An antibody at this site has to satisfy a mixed surface, where acidic and basic side chains sit beside small hydrophobic and hydroxyl-bearing ones on a helix and nearby loops. Covering such groups strips them of water, a cost that new contacts must repay. The target is an AGAP004197-PA-like protein from Protostomia, possibly a single domain of it.

Target sequence: MLHRKADIALIGLAVMGQNLILNMDSKGFVVCAYNRTVDKVTHFLENEAKGTNIIGASSLQDMVNKLKKPRKIMMLVKGKRNVGQHVRAGSIGP

Starting antibody Fv: VH: EVQLVESGGDLVKPGGSLKLSCAASRFTFSDYKMSWVRQTPDKRLEWVATILKSGIYKYYPDSVKGRFTISRDNAKNTLYLQMSSLRSEDTAMYYCARRDDTGLPYWGQGTSVTVSS VL: DVVMTQTPLSLPVSLGDQASISCRSSQSVADSEGTNYLHWYLQKPGQSPKVLMYKASNRFSGVSDRFSGSGSGTDFTLKISRVEAEDLGVYFCSQDLQLPFTFGAGTKLELK

This is the structural model for those sequences.
């Protein structure tokens, strides 16, 4: 059980989002996962992410609170054949 | 069939602390998410906390965040709610409930908490 | 927060009447796949709440087919085709799509 702050947050738990989060975890990053639909986060944490260091967020504010500074956030917006077309990294103040 | 029995409700003063328990039986407790829901004197329902199967992940509304802690002991089939910094608006019947994809299908009988000077 | 608004708050009926209860949410309670995370609970006098309907239109196990649920997105309706004495109590809708989970204020189904 890890309690350290996350290195990066990913928003969006479709297949690509899950795979990116799991890959980052396998390389030693602490990843915070968020999705508007809470069942997608809780299902992911208890199943695909079981035994990992992945952190779930309950809201966007909770996600920000769980991130190291400078805060890095990746947004994966589901499209037809494109995911991850909205990527943003950097510090989010305050 | 499913059985949930809350206990530990009491009369407490504002600023006080109280720990509620919920004894679970007749199902595999560790396979289920659990929640606390309260019913205020005006009969409205308010979600208070949810804990996932492992006990690691916990969720709260802003009204209780930082004051209440949900926990579980899967070896003892028991759910807990530690309440601190209690306020008069925390006065309610507190229900423990089992959560799944149908919502909250099973609730206990409740335990009464009164916060009064 | 998703605010759940029930109407009416009190519904007086005679036994055998049809009853209809409305629940409106301030935001859609449907996920991206169209699943409505809207549930109905019944609290009979002196009892704790029990789930009646889940995901808008599905009856929970043991619930009479006199109950039906409909609607999507933000507007939902629970109907009782022929009210029986065992149906009396307070009906709550709730959403658990997103945090915080929220409930309507309740509709009290009571005899005239």
């Amino acid at each position: 059980m890890l309690h350290r702050k996350a290195d990066i947050a990913l928003i969006g738990l479709a297949v690509m989002g899950q795979n990116l989060i799991l890959n980052m975890d396998s390389k030693g990053f602490v990843v915070c996962a968020y999705n508007r639909t809470v069942d997608k986060v809780t299902h992911f944490l208890e199943n695909e992410a079981k035994g990992t260091n992945i952190i779930g967020a309950s809201s966007l504010q909770d996600m920000v609170n769980k991130l190291k500074k400078p805060r890095k956030i990746m947004m994966l917006v589901k499209g037809k054949r494109n995911v991850g077309q909205h990527v943003r990294a950097g510090s989010i103040g305050p | 069939e499913v059985q949930l029995v809350e206990s530990g409700g009491d009369l407490v003063k504002p600023g006080g602390s109280l720990k509620l328990s919920c004894a679970a039986s007749r199902f595999t407790f560790s396979d289920y998410k659990m929640s606390w829901v309260r019913q205020t004197p005006d009969k409205r329902l308010e979600w208070v906390a949810t804990i996932l199967k492992s006990g690691i992940y916990k969720y709260y509304p802003d009204s209780v965040k930082g004051r209440f802690t949900i926990s579980r002991d899967n070896a003892k089939n028991t759910l807990y709610l530690q309440m601190s910094s209690l306020r008069s608006e925390d006065t309610a019947m507190y229900y423990c409930a089992r959560r799944d994809d149908t919502g909250l299908p099973y609730w206990g009988q409740g335990t009464s908490v009164t916060v009064s000077s | 927060d998703v605010v759940m608004t029930q109407t009416p708050l009190s519904l007086p009926v005679s036994l055998g009447d049809q009853a209809s209860i409305s629940c409106r949410s301030s935001q859609s309670v449907a996920d991206s796949e169209g699943t409505n995370y809207l549930h109905w609970y019944l609290q009979k006098p002196g009892q704790s709440p029990k789930v009646l309907m889940y995901k808008a239109s599905n009856r929970f196990s043991g619930v009479s087919d006199r109950f039906s649920g409909s609607g999507s997105g933000t507007d939902f309706t629970l109907k009782i085709s022929r009210v029986e004495a065992e149906d009396l109590g307070v009906y709550f809708c709730s959403q658990d799509l997103q945090l915080p989970f929220t409930f309507g204020a309740g509709t009290k189904l009571e005899l005239k």

All structures and binding outcomes here are computed, not measured. Numbering runs sequentially along each chain, with no antibody scheme.

At the start, the light chain covers target R36 to D39, while heavy CDR-H2 lies along target T42, L45 and E46. Each round modifies the best design so far, called the parent.

Round 1 combines heavy Y57V with light D96L/L97F. Heavy Y57 rests against target L45 and hydrogen-bonds to the backbone of target I54. In CDR-L3, D96 grazes target V38, while L97 contacts target T37 and pairs backbones with V38. The predicted outcome, relative to the parent, is a large loss. The variant has no reliable placement, so the cause is unresolved.

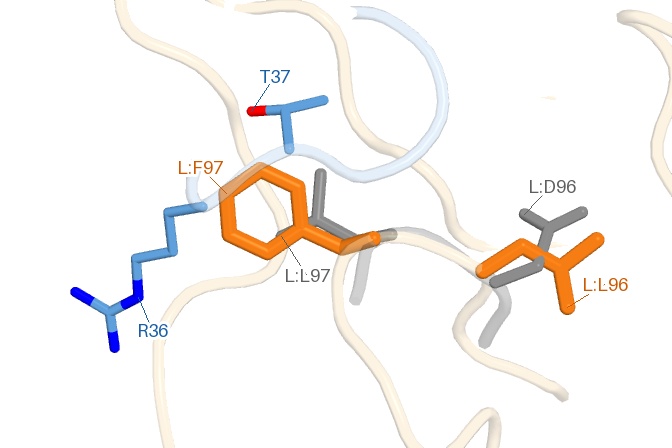
Light D96L/L97F near target R36 and T37, with old side chains gray, new ones orange and target residues blue. Each close-up shows one of several predicted models, with close polar atoms joined by dashes; the text counts only contacts that most of the models share.

Round 2 tries heavy Y57R with light E33Y/Y37K/F101W. Heavy Y57 meets target L45, light E33 skims target K40, and light Y37 and F101 lie against target D39 and V38, respectively. There is reason to expect weaker binding. The new contacts are uncertain, though trading two rings for flexible cations may cost packing.

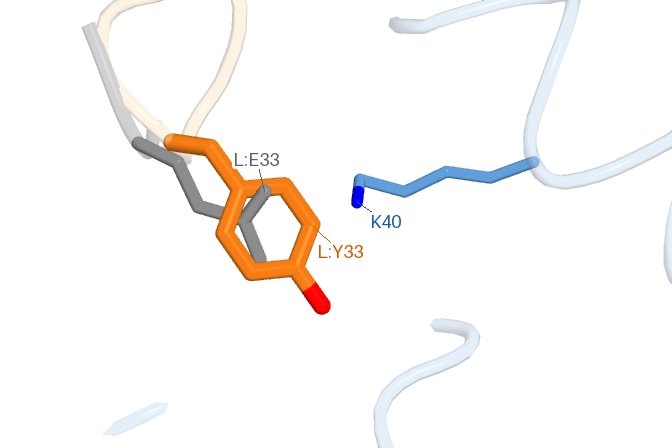
Light E33Y, overlaid on the parent's pose, beside target K40.

Round 3 examines heavy L52N with light Y37W/Q98W. Heavy L52 leans on target T42 and E46, light Y37 covers target D39, and light Q98 hydrogen-bonds to target R36. Modelled binding is greatly diminished. No dependable structure emerges to show whether lost hydrophobic contact or tryptophan bulk matters more.

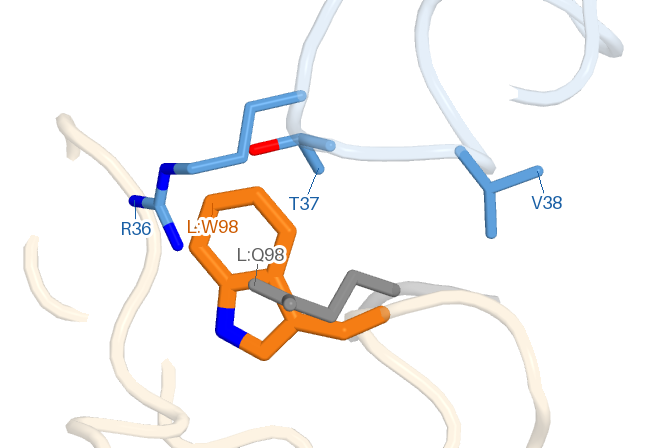
Light Q98W, overlaid on the parent's pose, with target R36, T37 and V38.

Round 4 makes one substitution, heavy I56S, at a CDR-H2 position with no consistent target contact. The antibody is predicted to bind about as before. Serine finds no steady partner either, which probably explains the indifference. The starting design remains the parent.

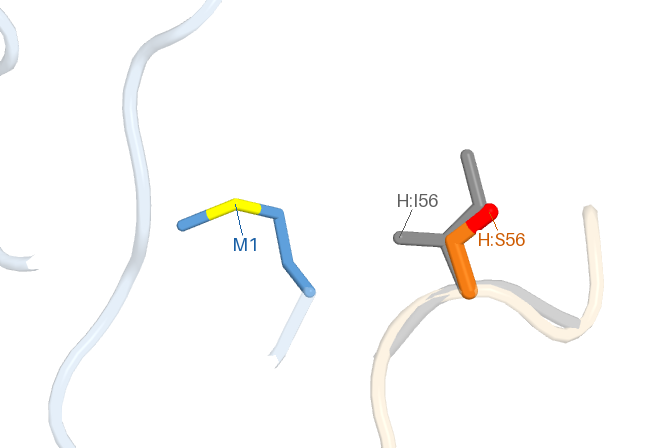
Heavy I56S, shown with target M1.

Round 5 introduces heavy K33F/S54T and light Y37N. Heavy K33 hydrogen-bonds to target T42, heavy S54 brushes target E46, and light Y37 contacts target D39. Per the model, the set probably lowers affinity. Its geometry is uncertain, but phenylalanine cannot supply the lysine's side-chain hydrogen bond, which may contribute.

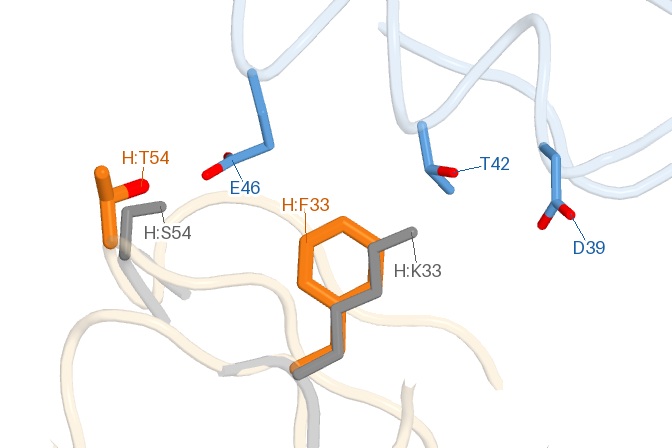
Heavy K33F/S54T with target D39, T42 and E46.

Round 6 brings heavy T102S and light E33D/L99F. Heavy T102 has no steady partner, light E33 hardly reaches target K40, and light L99 sits against target V38 and S58. The computed outcome is a gain, and this variant becomes the parent.

Light D33 forms a salt bridge with target K40, light F99 keeps the leucine's partners, and heavy S102 stays unengaged. Nearby, light S32 hydrogen-bonds to target K40 and light D31 meets target T37, although heavy D101 now approaches the like-charged target D39. The shorter acid may position its charge better, and the ring may cover the valine more fully, but neither effect is isolated.

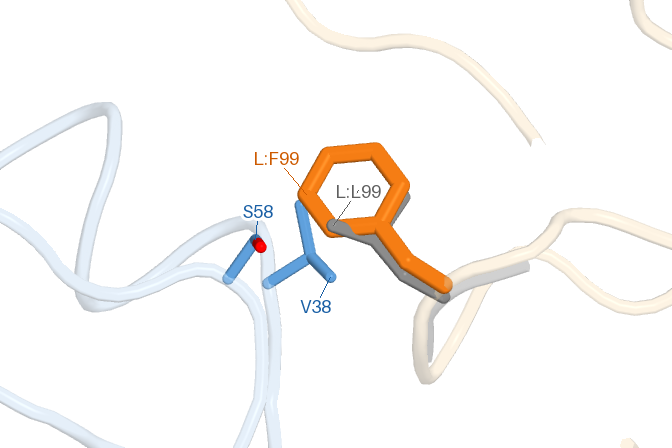
Light L99F beside target V38 and S58.

Round 7 applies heavy Y59K/R99K and light S28Y/F99M. Heavy Y59 lies against target T42 and S58, and heavy R99 pairs with target D39. Light S28 has a backbone hydrogen bond to target R36, and light F99 covers target V38 and S58. Binding is expected to be much weaker. No trustworthy placement results; removing two rings around target S58 is one plausible cause.

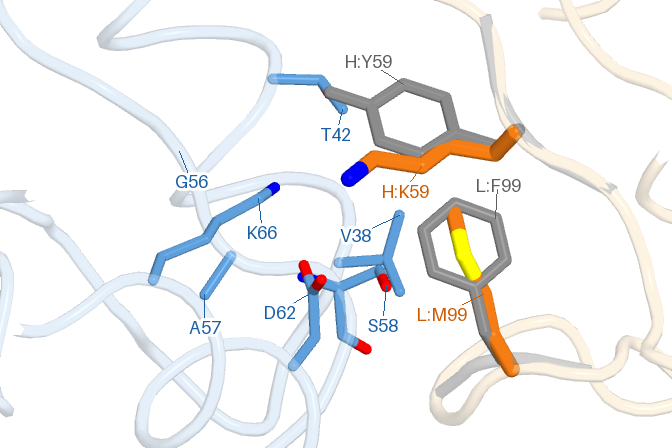
Heavy Y59K and light F99M, overlaid on the parent's pose, near target V38, T42 and S58.

Round 8 examines heavy R99K/D101S with light A30L/S32D. In CDR-H3, R99 forms a salt bridge with target D39, while D101 sits close to that same acid. Light A30 grazes target R36, and light S32 hydrogen-bonds to target K40. Predicted binding is enhanced, and all four substitutions carry forward.

Light L30 makes a backbone hydrogen bond to target R36, though light L97 and Q98 lose contacts with that arginine. The other three new residues have no steady partners. Relief of repulsion at target D39 may outweigh the lost bonds, but the contacts alone do not explain the gain.

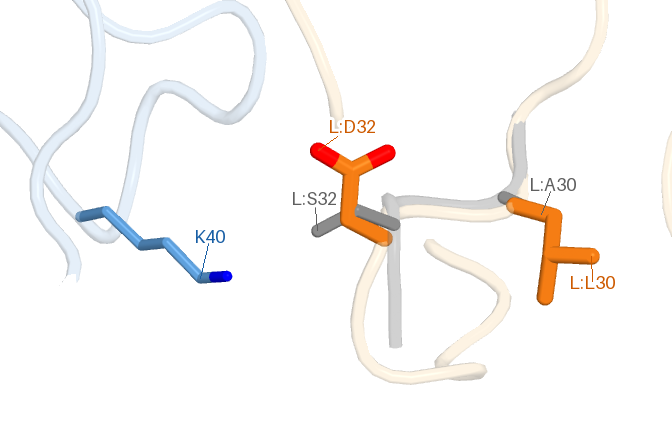
Light A30L/S32D with target K40.

Round 9 tests light D31F alone. This CDR-L1 aspartate touches target T37 and forms a salt bridge with target K40. The antibody is now predicted to bind far less readily. It cannot be placed with confidence, probably because a bulky, uncharged ring is a poor substitute for an acid beside a lysine.

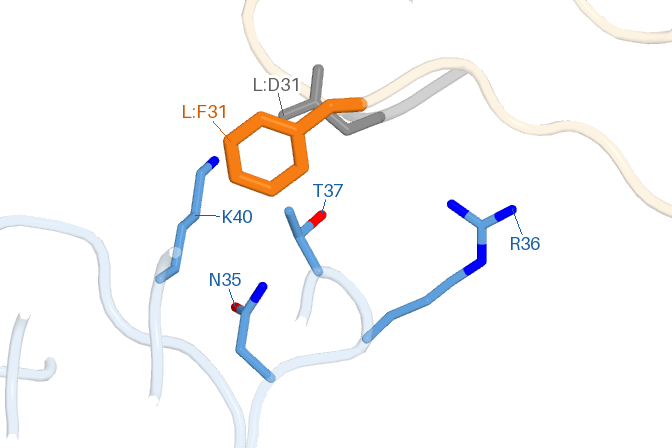
Light D31F, overlaid on the parent's pose, near target R36, T37 and K40.

Round 10 joins heavy L52Y to light L30F/Y37R. Heavy L52 contacts target T42 and E46, light L30 has its backbone bond to target R36, and light Y37 rests on target T37 and D39. By the model's estimate, affinity probably falls sharply.

Heavy Y52 adds a hydrogen bond to target D39, and its neighbours rearrange, with heavy S54 and Y57 gaining contacts as heavy K33 and K53 lose them. Light F30 keeps the backbone bond, but light R37 only skims the tyrosine's former partners. That lost packing, with a new cation in the loop facing target K40, could explain the drop.

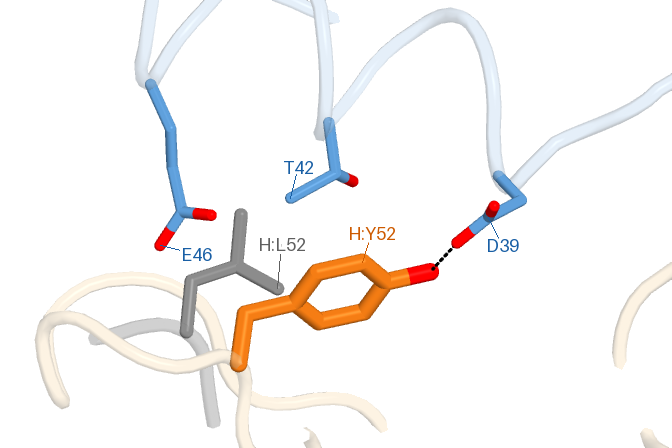
Heavy L52Y with target D39, T42 and E46.

Round 11 makes light D31S/D33N/F99D. Both aspartates form salt bridges with target K40, and the phenylalanine covers target V38 and S58. Against the parent, the predicted result is a large loss. No reliable complex emerges, but neutralizing the lysine's partners and putting a charge beside a valine are both likely to hurt.

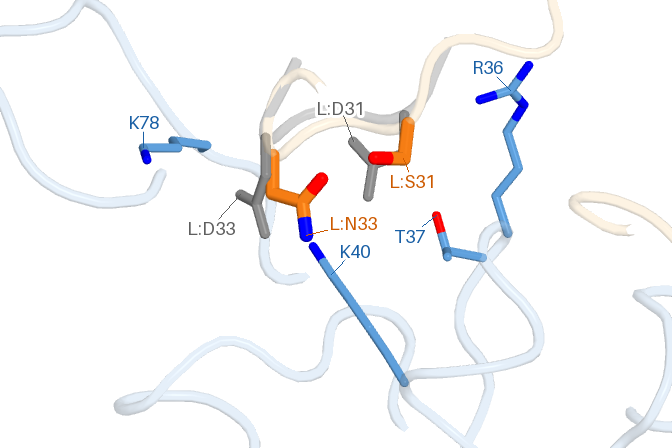
Light D31S/D33N, overlaid on the parent's pose, near target R36, T37 and K40.

Round 12 pairs heavy K53V/Y57F with light D31S. Heavy K53 lies against target E46 and has a backbone hydrogen bond to it, heavy Y57 meets target L45, and light D31 engages target T37 and K40. The expectation is weaker binding.

Heavy V53 keeps the backbone bond, heavy F57 touches target L45 and E46, and heavy S54 gains hydrogen bonds to that glutamate. Light S31 hydrogen-bonds to target T37 but offers no salt bridge. The missing charge is a reasonable suspect, consistent with round 9.

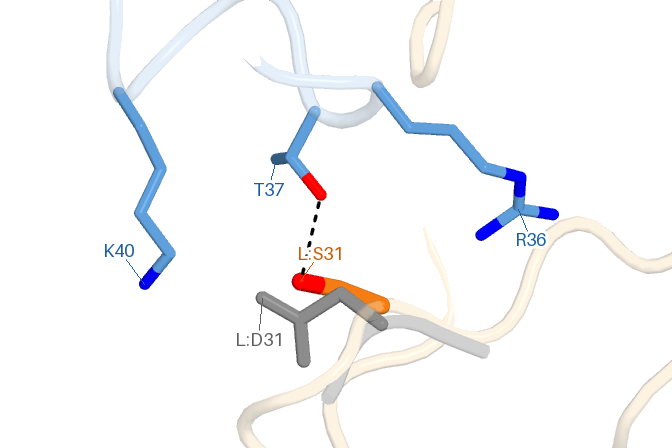
Light D31S with target R36, T37 and K40.

Round 13 examines heavy Y57R with light D33N/F99W. The old residues contact, in order, target L45, target K40, and target V38 and S58. Computed binding is strongly diminished. The arrangement is uncertain, so a lost ring, a lost salt bridge and an oversized tryptophan all remain possible causes.

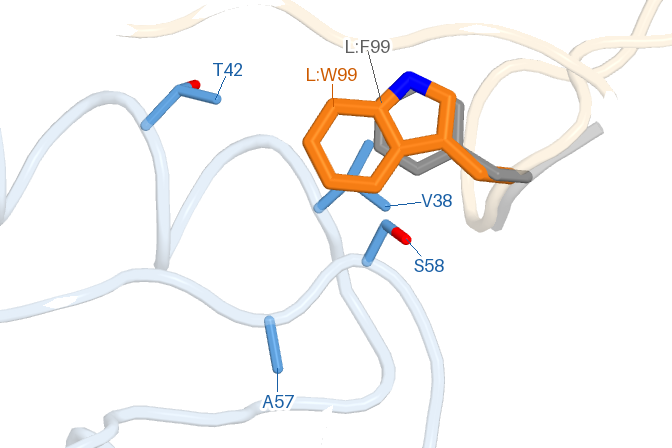
Light F99W among target V38, T42, A57 and S58.

Round 14 takes heavy L52Y by itself, replacing the leucine that rests on target T42 and E46. The antibody is predicted to bind more readily, and the substitution is kept.

The tyrosine retains both contacts and hydrogen-bonds to target D39. Heavy S54 takes over hydrogen bonding to target E46 from heavy K53, and heavy Y57 reaches target T42, while heavy K33 loses its bond there. A ring tipped with a hydroxyl seems to suit this partly polar helix face. Because round 10 has the same parent, its loss points to light L30F/Y37R, showing how companions can mask a useful substitution.

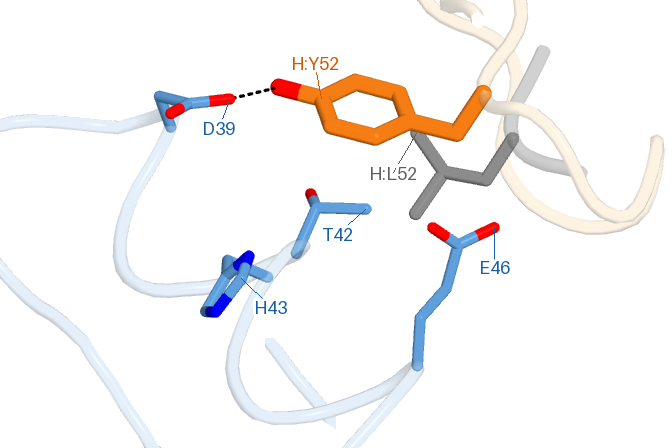
Heavy L52Y with target D39, T42, H43 and E46.

Round 15 combines heavy Y59F with light D33Q/F99N. Heavy Y59 hydrogen-bonds to target T42 and lies against it and target S58. Light D33 pairs with target K40, and light F99 covers target V38 and S58. Per the model, affinity probably drops steeply, so the parent stands. No placement is dependable, and the lost hydroxyl, charge and ring may each contribute.

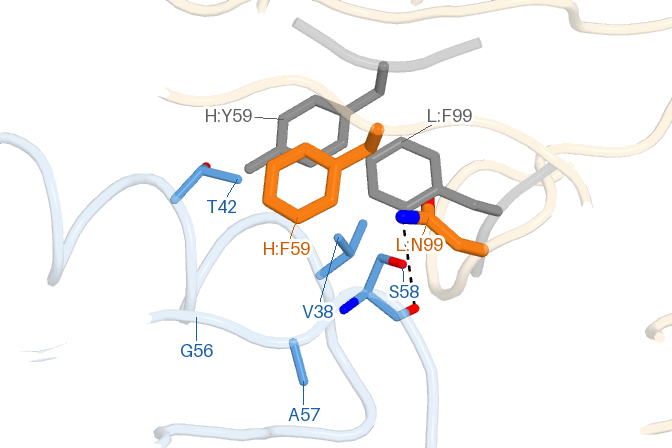
Heavy Y59F and light F99N near target V38, T42 and S58.

The best design is that of round 14, carrying heavy L52Y/R99K/D101S/T102S and light A30L/S32D/E33D/L99F. It is predicted to bind far better than the start, with moderate confidence in the modelled interface.

Final sequence: VH: EVQLVESGGDLVKPGGSLKLSCAASRFTFSDYKMSWVRQTPDKRLEWVATIYKSGIYKYYPDSVKGRFTISRDNAKNTLYLQMSSLRSEDTAMYYCARKDSSGLPYWGQGTSVTVSS VL: DVVMTQTPLSLPVSLGDQASISCRSSQSVLDDDGTNYLHWYLQKPGQSPKVLMYKASNRFSGVSDRFSGSGSGTDFTLKISRVEAEDLGVYFCSQDLQFPFTFGAGTKLELK

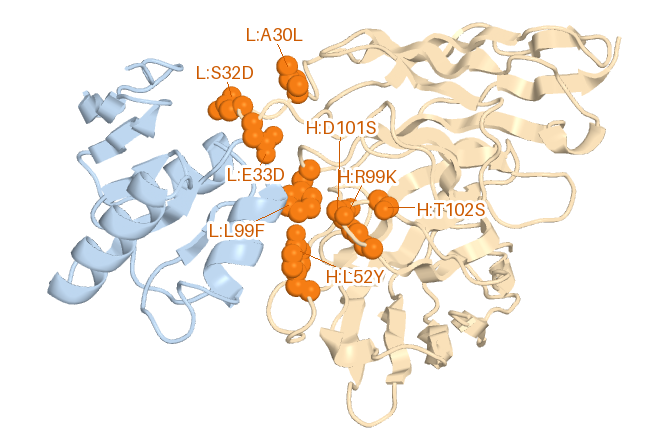
The final complex, with the target pale blue, the antibody pale orange and side chains that differ from the start as orange spheres.

The predictions favor aspartates at light 31 and 33 to meet target K40, with the most direct evidence at light 31. They favor hydrophobic cover for target V38 from light F99 and F101, supported by backbone hydrogen bonds from light L97 to that valine and from light S28 and L30 to target R36. Along the helix, they favor tyrosines at heavy 52, 57 and 59 around target T42, with heavy K33 and Y52 engaging target D39 and heavy S54 bonding to target E46.

They disfavor neutralizing either acid that meets target K40, making light 99 polar, and replacing the tyrosines at light 37, heavy 57 or heavy 59, although most of these warnings rest on combined substitutions. An acid close to target D39 is probably also best avoided.